Substitutions in a minibinder against methionine sulfoxide reductase MsrA

Target, peptide methionine sulfoxide reductase MsrA from Bacteria candidate phyla: METKTEQAIFAAGCFWGVEAAFLAVPGVTDAESGYTGGHTQNPTYGEVCTDTTGHAEAVRVTFDPETVSFETLVRKFFTLHDPTQVNRQGPDVGSQYRSGVFYLSDEQKEVAEKVKSEYAQKLAPKAVATEVTKASEFFRAEEYHQRYFEKHPSATCHI

Starting minibinder, 93 residues: QSLKELFAELMKKVEEFFQKHFDLDDPEEFEEMHEFLKGAKKKVKKILRRHRDKGGDDKFMRKLLKEFKKFVEKRLEEELGDDTEEEIEEIFR

Predicted starting complex, target first:
């Protein structure tokens, strides 16, 4: 029996911790750190860090929809970070660290907006800054970024 | 070519310079590059504001790019010292 997988793309600040958090979810089969949502092609980390490319640090999650739903992943996404911060996440300043769900289908859009609305009520009067936008091209980040916490167990990053 | 594109191109070269002189898989050496990039980001933001405030003037843009290149050069020399002086100059060609 062939296993069908689906993808989801989330931005919630530094992608090292976001990647690790999603890899820990049962039903997630892969997570890939990258750049998306900007206007340049084939960006590098140095280029993105100028905050001029429009790209966000993001994670493309591959998951088995029979084991975990997209909605469950969106709810996980909202718990991973402070979605009320604009163009920053904690000490990480710049639009590269913005909160976003880059949807791959109308169904993903509807779910992301529903969950965002729930968090907007929960977090009021703070506005939820999370962007819900149609996905554009996803650019895999440099290999030294991939699986960073797996490669460096003593490194620290707070999720 | 816009000022934003020129900054991005320069910082790509700076990243390549760090990859040559640092082991970016080592968290401590990566942090040195990351701290450099954080400082450059702040400088880029200030320079872009000044350019916008002057109406996007092309002559002023060239002055600001020279200012940024000197900022980058000074900080790289502080990080690495004299042995890399020629390689630092190559970034700006």
């Amino acid at each position: 029996m062939e296993t069908k997988t689906e993808q989801a793309i989330f931005a919630a600040g530094c992608f090292w911790g976001v990647e690790a958090a999603f890899l820990a979810v049962p039903g997630v089969t892969d997570a890939e750190s990258g750049y998306t949502g900007g206007h340049t092609q084939n960006p590098t980390y140095g280029e993105v860090c100028t905050d001029t490319t429009g790209h966000a640090e993001a994670v493309r999650v591959t998951f088995d929809p029979e084991t975990v739903s997209f909605e469950t992943l969106v709810r996980k996404f909202f718990t991973l970070h402070d979605p009320t911060q604009v163009n920053r996440q904690g000490p990480d300043v710049g639009s590269q660290y913005r909160s976003g769900v880059f949807y791959l289908s109308d169904e993903q859009k509807e779910v992301a907006e529903k969950v965002k609305s729930e968090y907007a009520q929960k977090l009021a009067p703070k506005a939820v800054a999370t962007e819900v936008t149609k996905a554009s091209e996803f650019f895999r980040a440099e290999e030294y970024h991939q699986r960073y916490f797996e490669k460096h167990p003593s490194a620290t990053c707070h999720i | 070519q816009s000022l934003k594109e020129l900054f991005a191109e320069l910082m790509k070269k700076v990243e390549e310079f760090f990859q040559k002189h640092f082991d970016l898989d080592d968290p401590e050496e990566f942090e040195e590059m990351h701290e450099f990039l954080k400082g450059a980001k702040k400088k880029v933001k200030k320079i872009l504001r000044r350019h916008r405030d002057k109406g996007g003037d092309d002559k002023f843009m060239r002055k600001l790019l020279k200012e940024f290149k000197k900022f980058v050069e000074k900080r790289l020399e502080e990080e690495l010292g004299d042995d890399t002086e020629e390689e630092i100059e190559e970034i700006f060609r």

The target site combined an aromatic patch (W16, Y45, Y144, H145, Y148) with a largely polar stretch from T44 to T52, and included the charged E142 and K151. The binder faced it with helix 1, helix 2 and their connecting loop. All structures and outcomes reported here were predicted by a structural model and, though plausible, have not been verified by experiment.

Step 1. The binder carrying K4M and M33A was predicted to bind far worse than the starting design, which remained the running best. K4 in helix 1 had rested against target T52, and M33 in helix 2 against target Y45 and Y144. The variant could not be placed reliably. Alanine may have left the two tyrosines poorly covered, but the substitutions were not tested separately.

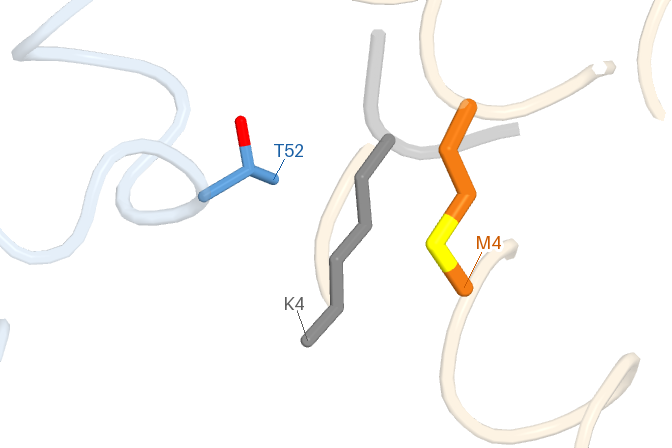
K4M beside target T52, overlaid on the earlier pose, with the old side chain gray, the new one orange and the target blue. In every panel, a dashed line is a polar contact in that particular model; the discussion ignores those that don't recur across predictions.

Step 2. K45H made the modelled binder stick more tightly and was carried forward. The lysine, in helix 2, had made no consistent contact, and the histidine only grazed target D51. So slight a contact did not explain the gain.

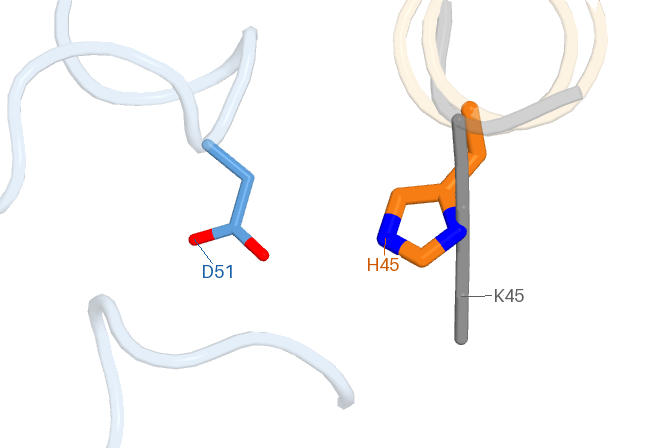
K45H beside target D51.

Step 3. Together, E15Q and D25E sharply reduced predicted binding and were not kept. In helix 1, Q15 replaced a repulsion from target E142 with a hydrogen bond, though it lost packing against target Y45 and G46. In the loop, E25 retained the aspartate's contacts with target Y144, K151 and H152. The contacts offered no clear reason for so large a drop.

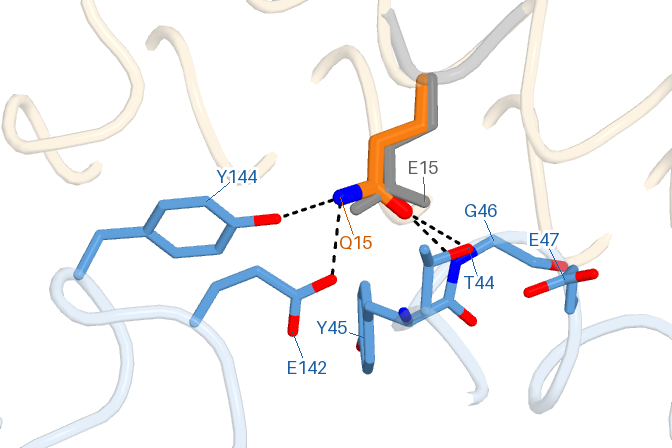
E15Q among target T44, Y45, G46, E142 and Y144.

Step 4. The computed grip of the A8V and E31K variant was about the same as before, so the running best stood. Valine in helix 1 lay against target E47 as alanine had, while position 31 in helix 2 gave up a marginal contact with target I159. Binder K12, E15 and D25 each lost some packing, at no evident net cost.

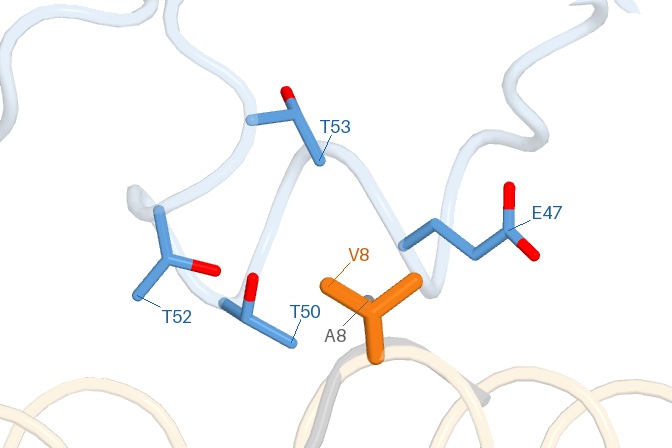
A8V near target E47, T50, T52 and T53.

Step 5. The D26S variant's predicted affinity sank below that of the running best, and it was set aside. Neither side chain at this loop position touched the target steadily, but the neighboring binder D25 lost its salt bridge to target K151 and its packing against target Y144. D26 may therefore have helped indirectly, by shaping the loop.

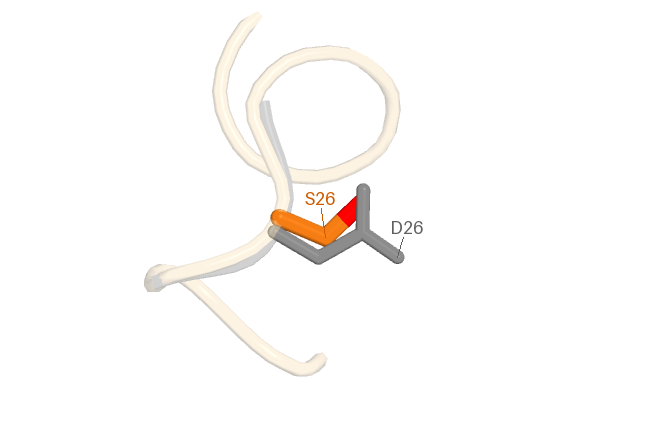
D26S, with no target residue close enough to draw.

Step 6. With L24I and V44N, predicted binding weakened greatly, and neither was kept. L24 in the loop had leaned on target Y144, while V44 in helix 2 had only brushed target T50 and T52. No dependable binding arrangement emerged. Isoleucine's branching near the backbone may have disturbed the loop, or the polar asparagine may have unsettled the helix.

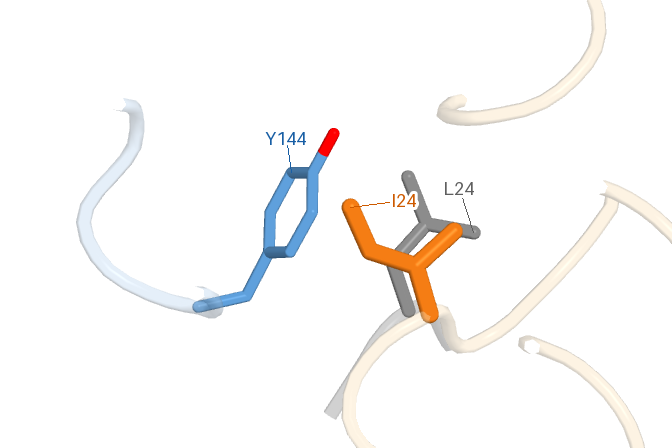
L24I beside target Y144, overlaid on the earlier pose.

Step 7. The binder carrying H34Y fell far short of the running best in modelled binding and was dropped. H34 in helix 2 had hydrogen-bonded to target Y45 and rested against target I159, whereas the variant's position on the target was uncertain. This substitution alone caused the decline, perhaps because the larger rigid ring did not fit beside the aromatic patch.

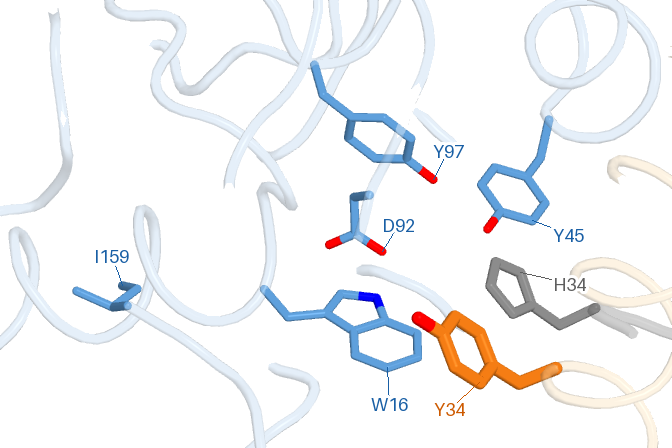
H34Y near target W16, Y45, D92, Y97 and I159.

Step 8. E15H with F30V made the binder stick less tightly in the prediction, leaving the running best unchanged. H15 kept hydrogen bonds to target Y144 and the G46 backbone but lost the one to target T44. F30 in helix 2 had contacted target W16, Y45, Y144 and H145; the smaller valine lost Y45 and H145 and met Y148. The binder shifted, bringing its P27 against target Y148 as well. The new contacts apparently did not make up for those lost.

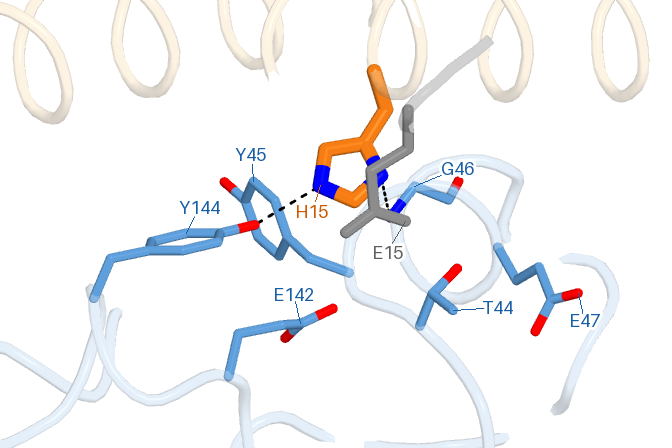
E15H among target T44, Y45, G46, E142 and Y144.

Step 9. The pair E15Q and F30M left predicted binding essentially as it was and was not adopted. Q15 added a hydrogen bond to target E142, and M30 covered target W16, Y45 and Y144, trading H145 for Y148. Binder Q19 gained a hydrogen bond to target Y144, while binder D25 lost its salt bridge. A long hydrophobic side chain seemed a workable stand-in for phenylalanine, although gains and losses may have cancelled.

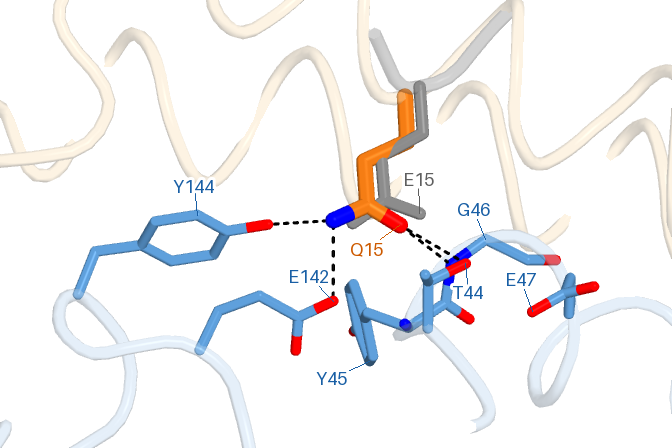
E15Q with target T44, Y45, G46, E142 and Y144.

Step 10. The modelled grip of the K4P and K69E variant was tighter than before, and it became the running best. P4 sat against target T52 as lysine had, and position 69 in helix 3 had no stable target contact in either form. Proline is often tolerated at the start of a helix, but the contacts revealed neither why the pair helped nor which substitution mattered.

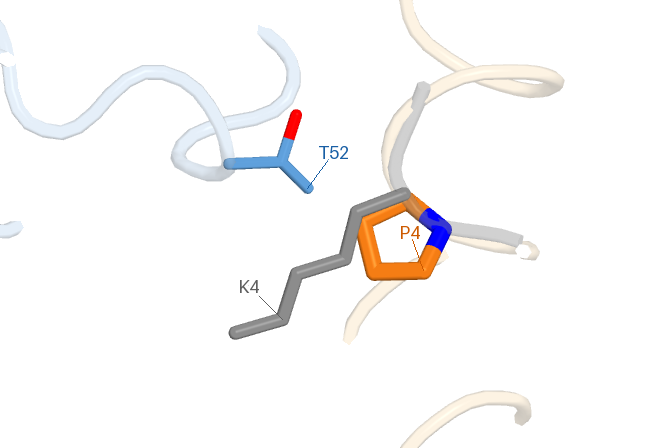
K4P beside target T52.

Step 11. The expected affinity of the D25M and E31P variant dropped far below the running best, and both were discarded. Binder D25 had formed a salt bridge with target K151, packed against Y144 and hydrogen-bonded through its backbone to H152. Binder E31 had only skimmed target H158. The variant gave no trustworthy complex. Methionine cannot form that salt bridge, and proline may have distorted helix 2, so either could have contributed.

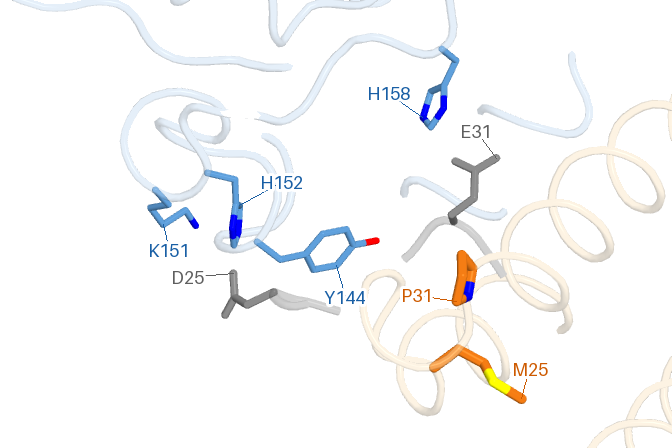
D25M and E31P near target Y144, K151, H152 and H158, overlaid on the earlier pose.

Step 12. With A8L, computed binding weakened, so alanine stayed. Leucine reached target T50 and T53 in addition to E47, and binder H34 gained a hydrogen bond to target Y45. However, binder K12 came away from target T44 and E47, and binder E15 lost its hydrogen bond to target Y144. The added bulk probably disturbed the seating of helix 1 more than valine had.

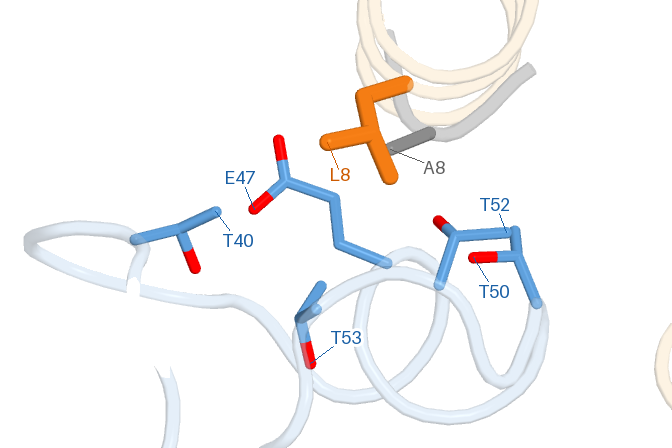
A8L near target T40, E47, T50, T52 and T53.

Step 13. The binder carrying K12R and E15Q roughly matched the running best in predicted binding and did not replace it. In helix 1, R12 kept the lysine's packing and added a salt bridge to target E47 and a hydrogen bond to the target N42 backbone. Q15 again bonded to target E142. Binder D25 lost its salt bridge to target K151, which may have offset these additions.

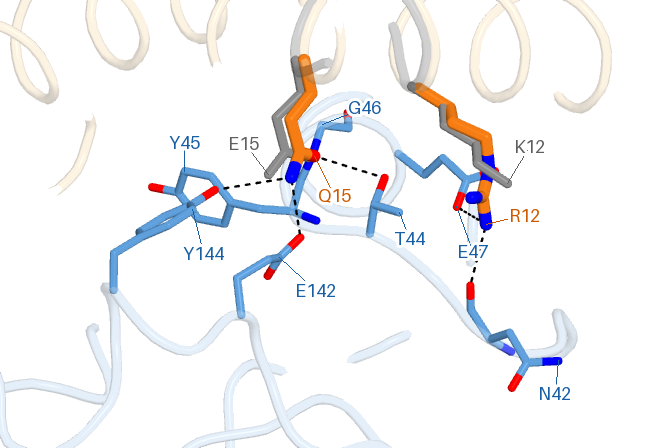
K12R and E15Q among target N42, T44, E47, E142 and Y144.

Step 14. F7Q with K12M made the modelled binder stick much less tightly, and the pair was rejected. F7 in helix 1 had scarcely reached target T50, while K12 had lain along target T44 and E47. The variant's placement was too uncertain to interpret. Losing phenylalanine may have weakened the binder's own packing, and methionine removed a positive charge beside target E47, but neither effect was isolated.

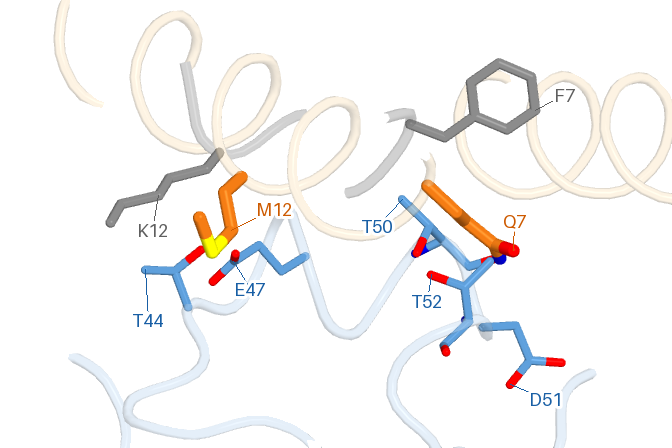
F7Q and K12M near target T44, E47, T50, D51 and T52, overlaid on the earlier pose.

Step 15. Together, E15Q and Q19E boosted predicted binding and were carried forward. Q15 preserved the glutamate's hydrogen bonds and packing, and its neutral amide bonded to target E142, which the carboxylate had faced with a like charge. One helical turn along, E19 added a hydrogen bond to target Y144, though it brought its own negative charge near target E142. The richer bonding plausibly outweighed that repulsion. E15Q had given no gain with its other partners, so the credit belonged to the pair.

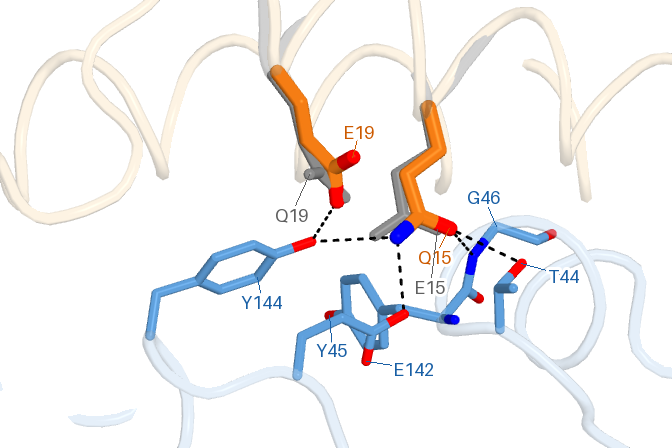
E15Q and Q19E among target T44, Y45, G46, E142 and Y144.

Step 16. The H34K variant's predicted grip was hardly tighter or looser than before, and histidine was retained. Binder H34 had by now rested against target H158; lysine only grazed target W16 and Y45, and binder D25 lost its salt bridge. A flexible chain may have found room where tyrosine could not.

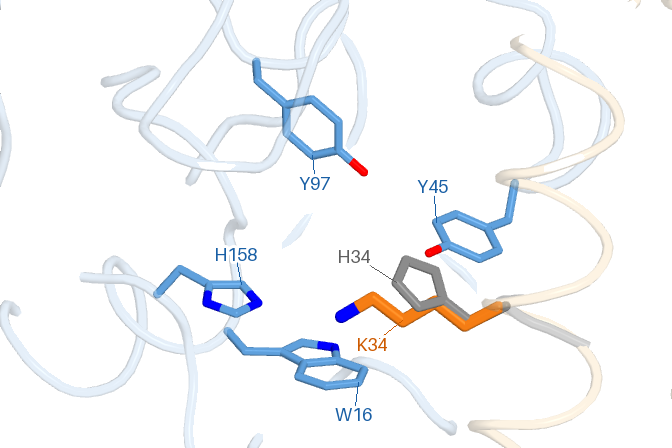
H34K near target W16, Y45, Y97 and H158.

The best design overall came from step 15. It carried K4P, E15Q, Q19E, K45H and K69E, had a confidently modelled interface, and was predicted to bind far better than the starting design.

Final sequence: QSLPELFAELMKKVQEFFEKHFDLDDPEEFEEMHEFLKGAKKKVHKILRRHRDKGGDDKFMRKLLKEFEKFVEKRLEEELGDDTEEEIEEIFR

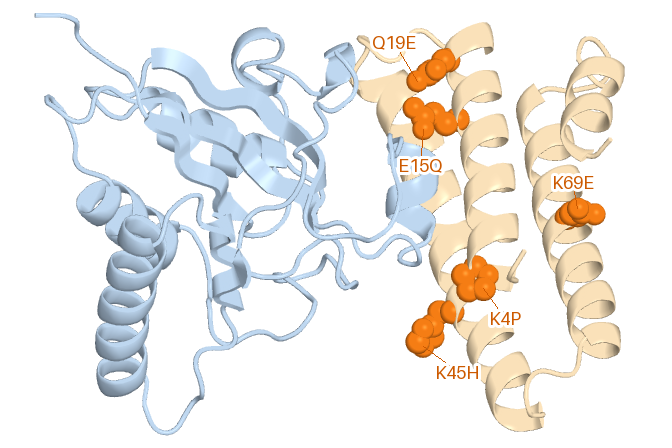
The final complex, with the target pale blue, the binder pale orange and the side chains that differ from the start as orange spheres.

Against this target, the predictions favored sizeable hydrophobic side chains over the aromatic patch, supplied by binder L24, F30, M33 and L37. Beside these, they favored hydrogen-bonding partners: binder Q15 for target T44, E142, Y144 and the Y45 and G46 backbone, paired with binder E19 for target Y144. The best design also kept a small residue at position 8, a positive one at 12 beside target E47, and loop aspartates at 25 and 26, the first pairing with target K151. Binder M11 and K41 contacted the target too, but were never varied. Binder H45, and P4 with E69, were favored for reasons the contacts did not show.

The predictions disfavored leucine at binder position 8, serine at 26 and especially tyrosine at 34, each tested alone. Shrinking binder F30 or M33, replacing F7, L24, D25 or V44, and placing proline at 31 also accompanied weaker predicted binding, though only within paired substitutions.